Biochemist: What is the target, and where does the binder sit?

Structural biologist: It is shikimate kinase from Auritidibacter, possibly just one domain. The site is a largely helical surface with adjoining loops, covered by the strands of a 70-residue minibinder.

Biochemist: These are the starting sequences.

Target: MSSHTRGQPIALVGPMGSGKSSLAPVLAAELGYDHVDTDELFAHQHGPIPEFFRVHGEPGFRDAEAQVVAEALTGKQQTVISLGGGAVLRDTTRDFLVEHCYVIYLQVSTREALRRLDDGQGRPMLENNPAETWEQIATERDRLYRSVADQVVDTTADSPRQLAGKIARRYRRAEKTHDH

Binder: DKLGYLRFELTTSEEVFKALVKELKKFLRKNGSDSPIFGVKTSDGFLIFIRAPEEVLPKVIEIIAKFLSR

Here is the predicted structure of the unmutated complex.
């Protein structure tokens, strides 16, 4: 346990629009790490997520997602790994994150999240009442994100570069205390 | 330390799978602390992912083989 943070993957968790895709490459560059996104890994392996959902439903998606996430988290070293917003719904994923990863929960206001998603960075899967739907999902999952997080970071106002610097400094201090 | 990576697909009962993962976790904590193990259900069976020092991997394989032979 005491040396778990040295070279372990850094996992970014949080709702869509929280800035995971923007922050991951900048943080990785700051640390000299690689970066990957589990939704992108999923899509490369299984095709587009919306189509997979239509054919296999949410339970099928969550089972396949858990496999993609497990492979990434176990197989990658010195890598910033962005997790899909629902990955933390799987209890075995949460257990692994707590035990073997440095986890950063990215928070964002509803208003800013929707602005980022509407700006074409994300893929809003929100149907009617996108603000209400986004907020409901984020609120429902907040406890799960917090339960696995080593660091909670609000991305609403700060740039990815500013956030990456702050995160890297705290991560480096945690890594040092486990290094002998 | 050189790290190795193992990926195993298994067609066994869920009870045997859970017991195997538990046994492997005990071994890894004693002999390769900080070595991650991740067990996942699949539609056709189970997967186990392990990243651990190369020197412990032969014993991990031995544990798997003995467990599944029973």
């Amino acid at each position: 346990m005491s040396s778990h943070t040295r070279g372990q993957p850094i996992a970014l968790v949080g709702p869509m629009g929280s800035g995971k895709s923007s922050l991951a490459p900048v943080l990785a560059a700051e640390l000299g790490y690689d970066h990957v996104d589990t939704d992108e890994l999923f899509a490369h392996q299984h095709g587009p997520i919306p189509e997979f959902f239509r054919v296999h439903g949410e339970p099928g998606f969550r089972d396949a997602e858990a496999q993609v996430v497990a492979e990434a988290l176990t197989g990658k070293q010195q890598t910033v790994i962005s997790l899909g917003g629902g990955a933390v719904l799987r209890d075995t994923t949460r257990d692994f994150l707590v035990e073997h990863c440095y986890v950063i929960y990215l928070q964002v206001s509803t208003r800013e999240a929707l602005r980022r998603l509407d700006d074409g960075q994300g893929r809003p899967m929100l149907e009617n009442n996108p603000a209400e739907t986004w907020e409901q999902i984020a609120t429902e999952r907040d406890r799960l994100y917090r339960s696995v997080a080593d660091q909670v970071v609000d991305t609403t106002a700060d740039s990815p570069r500013q956030l990456a610097g702050k995160i890297a400094r705290r991560y480096r201090r945690a890594e040092k205390t486990h290094d002998h | 330390d050189k790290l190795g990576y193992l990926r195993f697909e298994l067609t066994t009962s869920e009870e045997v799978f859970k017991a195997l993962v538990k046994e492997l976790k005990k071994f890894l904590r004693k002999n390769g602390s900080d070595s991650p193990i991740f067990g996942v259900k699949t539609s056709d069976g189970f997967l186990i992912f392990i990243r651990a020092p190369e020197e412990v991997l032969p014993k991990v394989i031995e544990i798997i083989a003995k467990f599944l032979s029973r």

What are we judging by?

Structural biologist: Every structure and every verdict on binding is computed, and none is measured. Each mutant is made from, and compared with, the best design so far.

Biochemist: Then take the binder's F49->T, in strand 3.

Structural biologist: It is predicted to impair binding severely. F49 lies against the target's A70, E71 and T74, and with threonine no reliable complex emerges. A small, polar side chain probably cannot cover that stretch of helix.

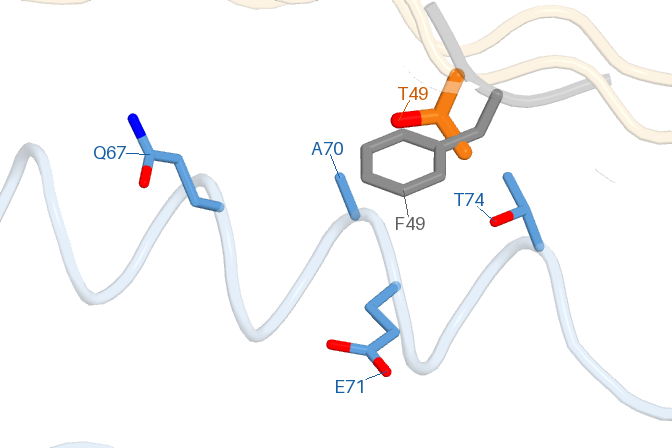
F49->T near target Q67, A70, E71 and T74, with the old side chain gray, the new one orange and target residues blue. Only one of the repeated predictions is pictured each time, with dashes for its possible hydrogen bonds; the text follows the consensus of the predictions, so the two can differ.

Biochemist: What about V40->L, in strand 2?

Structural biologist: That ranks better and is carried forward. Leucine keeps valine's contacts with target A66 and Q67 and also reaches R90, apparently through its extra length. Elsewhere, binder R7 gains a hydrogen bond to Q67, the backbone of binder K41 gains one to R90, and binder T42 meets D63.

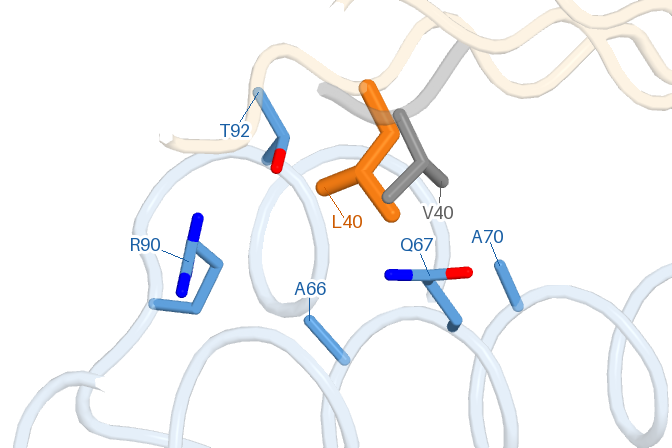
V40->L beside target A66, Q67, A70, R90 and T92.

Biochemist: And F38->Y, on the same strand?

Structural biologist: The calculation strongly disfavors it. F38 nestles among target A70, T92, T93 and F96. Tyrosine retains these, adds T74 and hydrogen-bonds to T93, including its backbone. Those bonds may not repay the cost of taking a hydroxyl out of water.

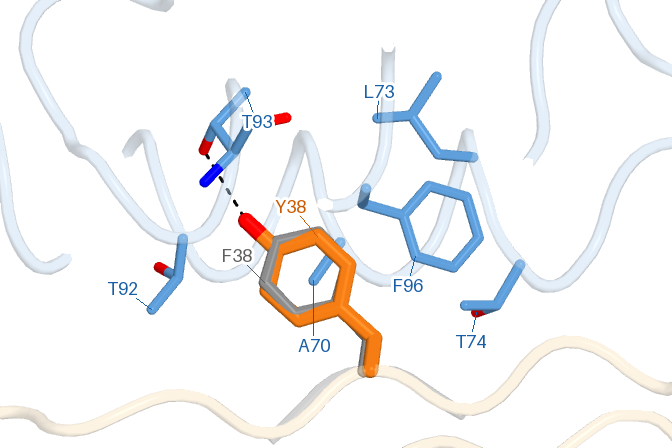
F38->Y among target A70, L73, T74, T92, T93 and F96.

Biochemist: How does P36->A fare, earlier in strand 2?

Structural biologist: It is predicted to be advantageous, so it stays. Alanine touches target F96 and H100 just as proline does. Binder L3 picks up Q77, while the R7 bond to Q67 disappears. The contacts give no clear reason, though removing the proline ring might let the strand settle differently.

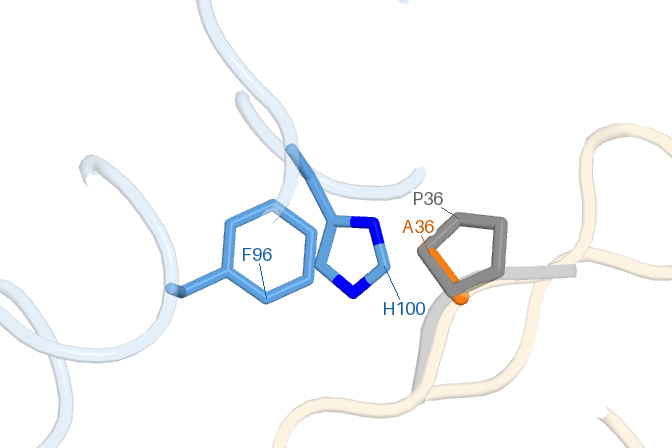
P36->A next to target F96 and H100.

Biochemist: What does V16->T do in the binder's first helix?

Structural biologist: It ranks about the same and is not kept. Neither residue makes lasting contact with the target. The R7 bond to Q67 returns and binder F38 reaches T74, to no evident benefit.

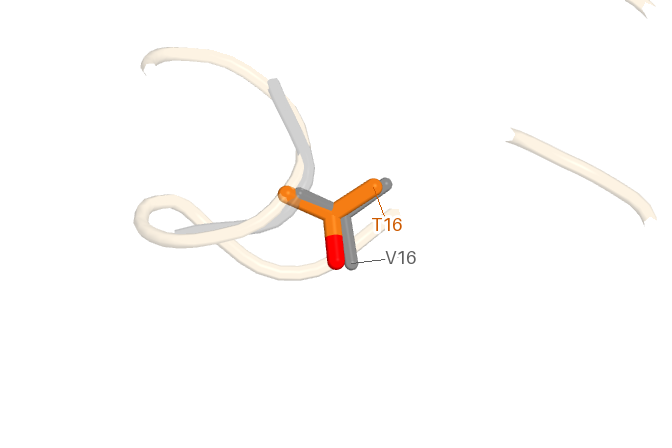
V16->T, with no target residue close enough to draw.

Biochemist: Suppose we make L40->Y.

Structural biologist: That mutant is predicted to bind far more weakly, and cannot be placed with confidence. The space by target A66, Q67 and R90 takes valine or leucine, but may be too tight for a rigid phenol ring.

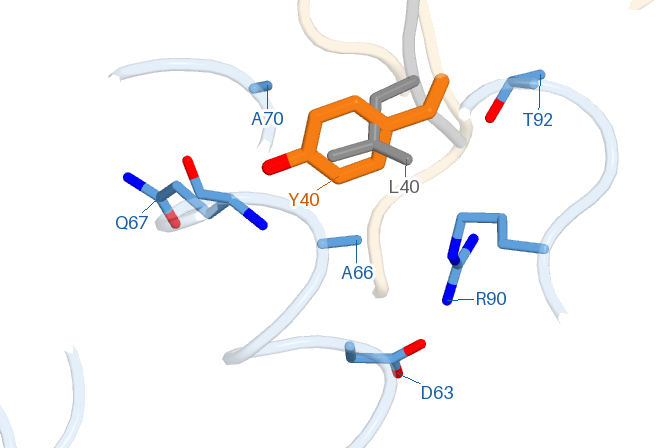
L40->Y near target D63, A66, Q67, A70, R90 and T92.

Biochemist: And F38->D/L40->I/I50->L together?

Structural biologist: They rank far worse, with no dependable binding geometry. I suspect the charge replacing the ring beside target F96. However, isoleucine also changes the branching at 40, and I50 in strand 3 grazes target T74, so the blame cannot be assigned.

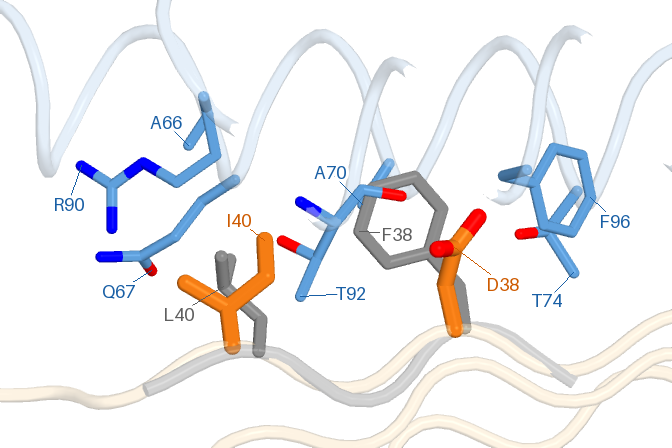
F38->D/L40->I laid onto the earlier design's pose, with target A66, Q67, A70, T74, R90, T92 and F96.

Biochemist: What happens with F49->Y?

Structural biologist: It is predicted to be tolerated, without a gain, so phenylalanine remains. Tyrosine covers the same target residues, A70, E71 and T74. The ring seems to be what matters here, with room for a hydroxyl.

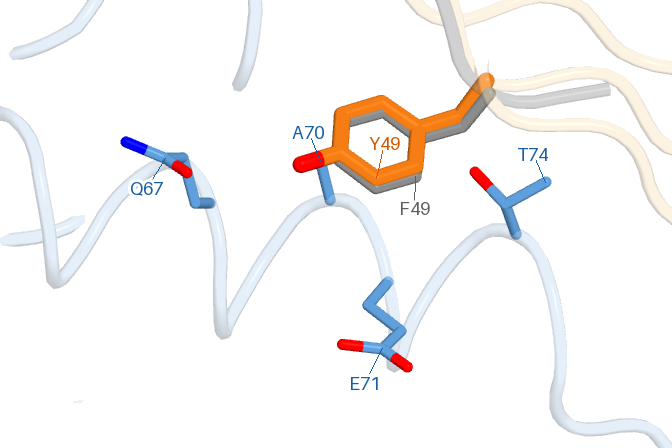
F49->Y against target Q67, A70, E71 and T74.

Biochemist: How about K41->L, in strand 2?

Structural biologist: The calculation disfavors this replacement. Either residue hydrogen-bonds to target R90 through its backbone, so the contacts leave the loss unexplained.

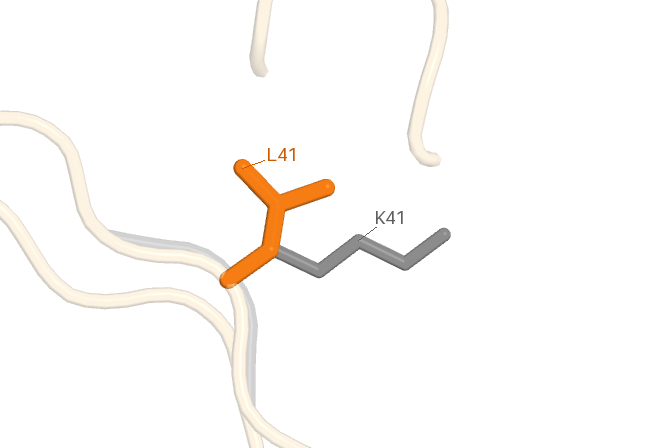
K41->L, with no target residue near enough to show.

Biochemist: What comes of Y5->L/S35->G/F38->L?

Structural biologist: Predicted binding is essentially unchanged, and the set is not adopted. In strand 1, L5 keeps target G75 but gives up T74. Loop position 35 only brushes H100 either way. L38 holds A70 and F96 but loses T92 and T93, and binder R51 lets go of Q77. These contacts appear dispensable in this combination.

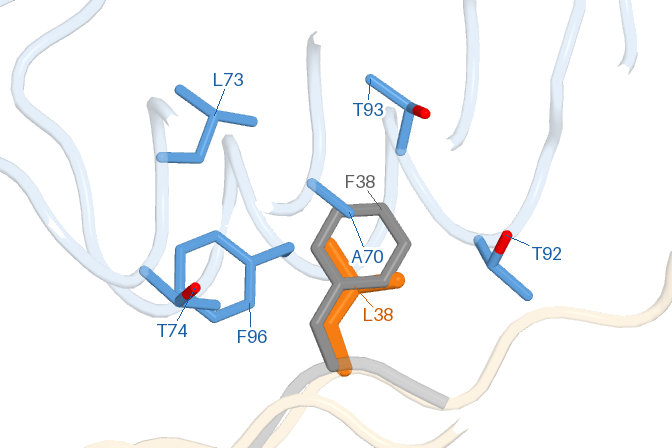
F38->L with target A70, L73, T74, T92, T93 and F96.

Biochemist: And K41->Y?

Structural biologist: It is predicted to be very damaging. Tyrosine preserves the backbone bond to target R90, adds a hydrogen bond to D91 and leans on T92, but binder L3 loses Q77 and binder R51 loses its bond there. Both replacements at 41 remove a flexible, positive side chain, which might matter near the acidic D91.

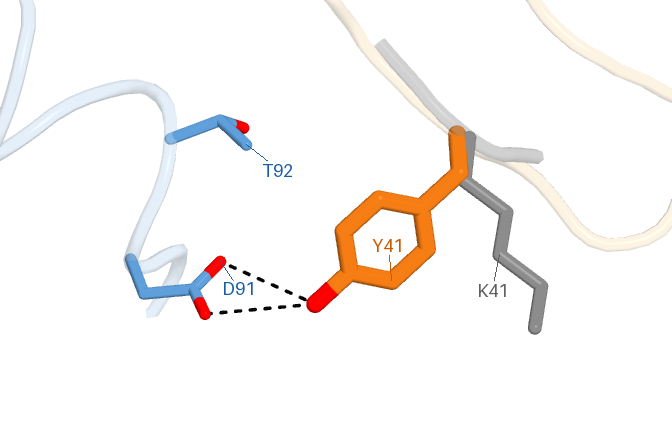
K41->Y beside target D91 and T92.

Biochemist: Where does F38->H/K41->E/S43->N land?

Structural biologist: It ranks far worse, and no trustworthy complex forms. It puts a polar ring at 38, reverses the charge at 41 and replaces a loop serine that hydrogen-bonds to target D63 through both side chain and backbone. Any of these could contribute.

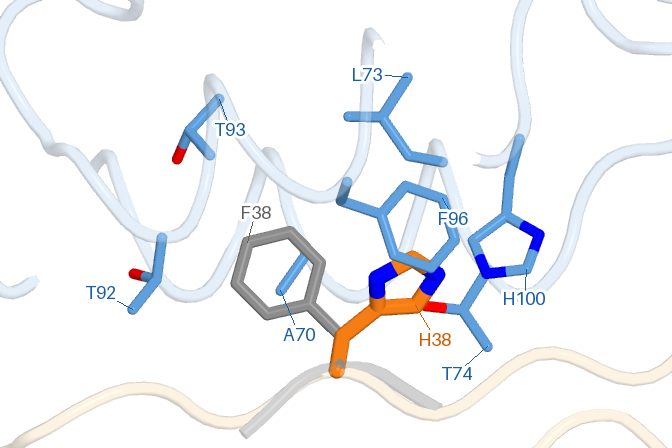
F38->H laid onto the earlier design's pose, with target A70, L73, T74, T92, T93, F96 and H100.

Biochemist: What about D1->S/D34->N/G39->P?

Structural biologist: The set is predicted to improve binding and becomes the best design so far. Position 1 stays clear of the target. Loop residue 34 skims target T5 and Q77 instead of T5 and R6, position 39 still just grazes T92, and binder R7 regains its bond to Q67. Shedding negative charge or stiffening strand 2 could help, but no single replacement can take the credit.

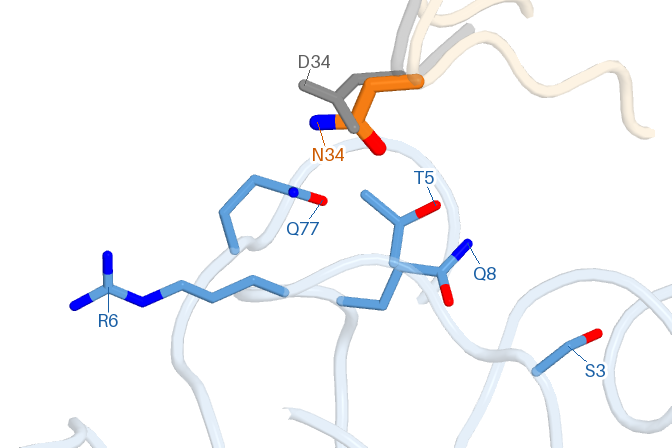
D34->N near target S3, T5, R6, Q8 and Q77.

Biochemist: From there, how does F38->N do?

Structural biologist: Much weaker binding is predicted. Asparagine keeps target A70 and F96 and hydrogen-bonds to T74, but loses T92 and T93. An amide is probably a poor substitute for a nonpolar surface here.

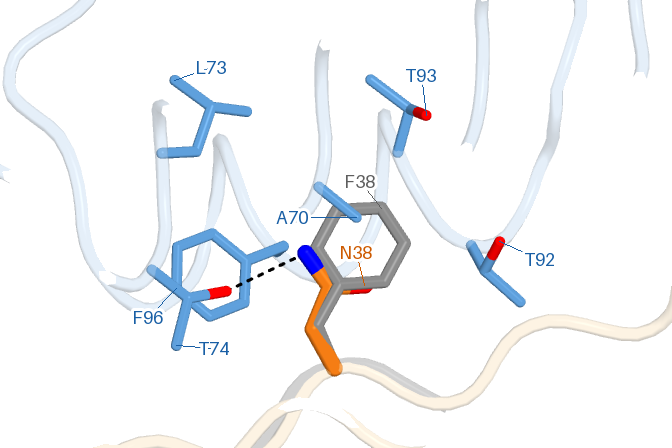
F38->N amid target A70, L73, T74, T92, T93 and F96.

Biochemist: And F38->T?

Structural biologist: That is heavily disfavored too. Threonine makes the same trade as asparagine, while binder Y5 exchanges its contact with target T74 for a bond to the G75 backbone. Again, new hydrogen bonds do not seem to replace hydrophobic burial.

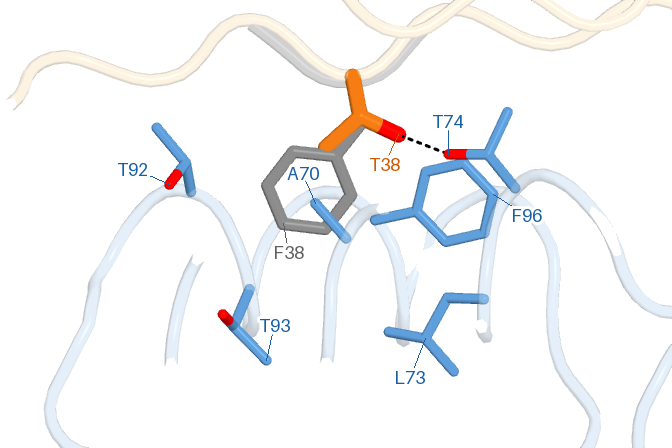
F38->T facing target A70, L73, T74, T92, T93 and F96.

Biochemist: What does R51->Q do, in strand 3?

Structural biologist: It is predicted to impair binding greatly. Arginine hydrogen-bonds to the backbone of target T74, and both bonds to and rests against Q77. Glutamine retains only the Q77 bond, presumably because it lacks arginine's reach and charged tip.

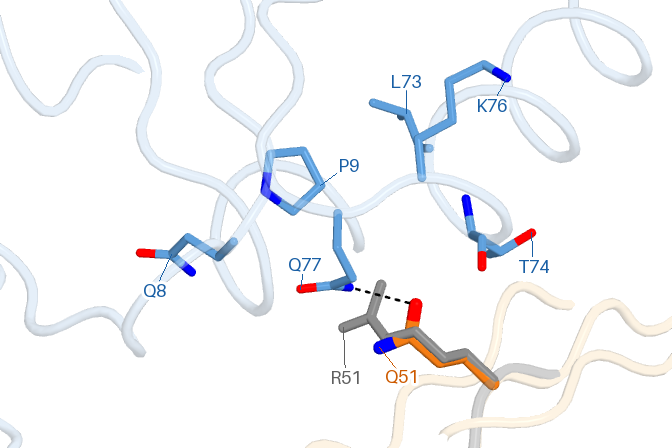
R51->Q near target Q8, P9, L73, T74, K76 and Q77.

Biochemist: How does R7->Y/T42->K/F49->W compare?

Structural biologist: It ranks worse. In strand 1, Y7 loses the bond to target Q67, while K42 in strand 2 touches Q67 in place of D63. W49 covers Q67, A70, E71 and T74 as phenylalanine does, but binder Y5 slips off T74. The cause could lie in any of the replacements.

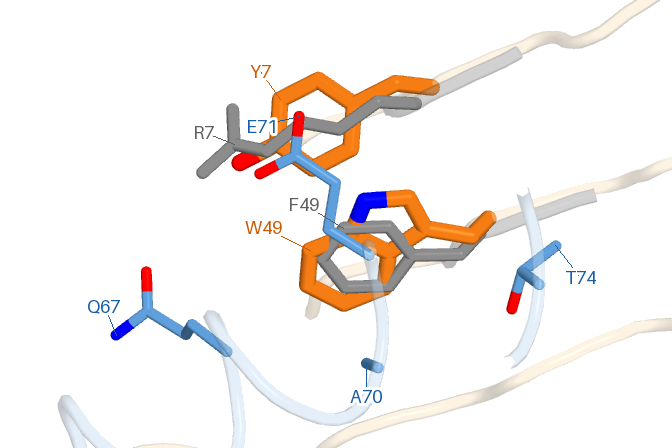
F49->W and R7->Y with target Q67, A70, E71 and T74.

Biochemist: And F38->L by itself?

Structural biologist: The calculation finds it neutral, so F38 stays. Leucine keeps target A70, T92 and F96 and swaps T93 for T74. The backbone of binder P39 gains a bond to T92, while R51 loses its bond to T74. This suggests that position 38 needs nonpolar bulk, aromatic or not.

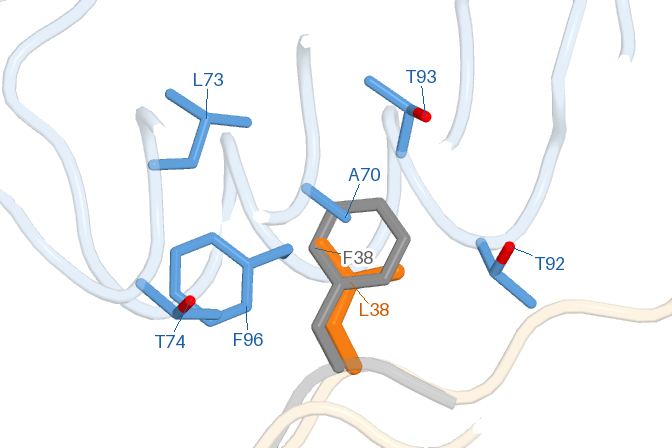
F38->L surrounded by target A70, L73, T74, T92, T93 and F96.

Biochemist: Which design comes out best overall?

Structural biologist: The one carrying D1->S/D34->N/P36->A/G39->P/V40->L. It ranks far better than the start, with a confidently predicted interface.

Its sequence: SKLGYLRFELTTSEEVFKALVKELKKFLRKNGSNSAIFPLKTSDGFLIFIRAPEEVLPKVIEIIAKFLSR

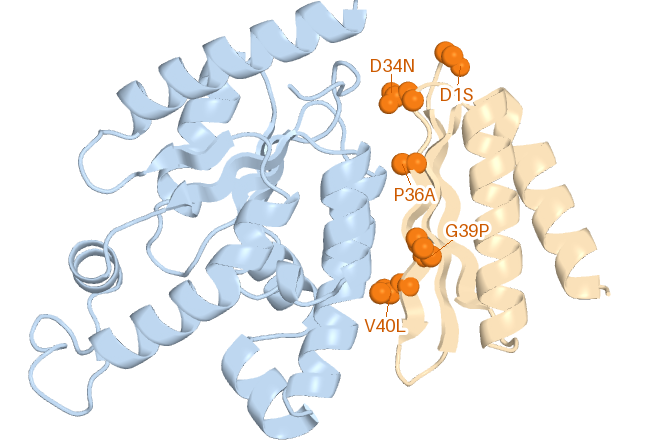
The whole final complex, target pale blue and binder pale orange, with side chains that differ from the start as orange spheres.

Biochemist: So what does this target want from a binder?

Structural biologist: The predictions favor a hydrophobic sheet face: phenylalanine or leucine at binder position 38 against target A70 and F96, leucine at 40 reaching R90, and phenylalanine or tyrosine at 49 over A70, E71 and T74. Alanine is preferred to proline at 36, beside F96 and H100. Around that core they favor arginine at 51, near target T74 and Q77, and lysine at 41. Binder S43 and R7 add hydrogen bonds to D63 and Q67, though neither is varied alone, and S1, N34 and P39 are supported only as a set.

They disfavor polar groups at 38, tyrosine at 40, leucine or tyrosine at 41, threonine at 49 and glutamine at 51. Above all, they argue against trading a nonpolar fit at 38 for extra hydrogen bonds.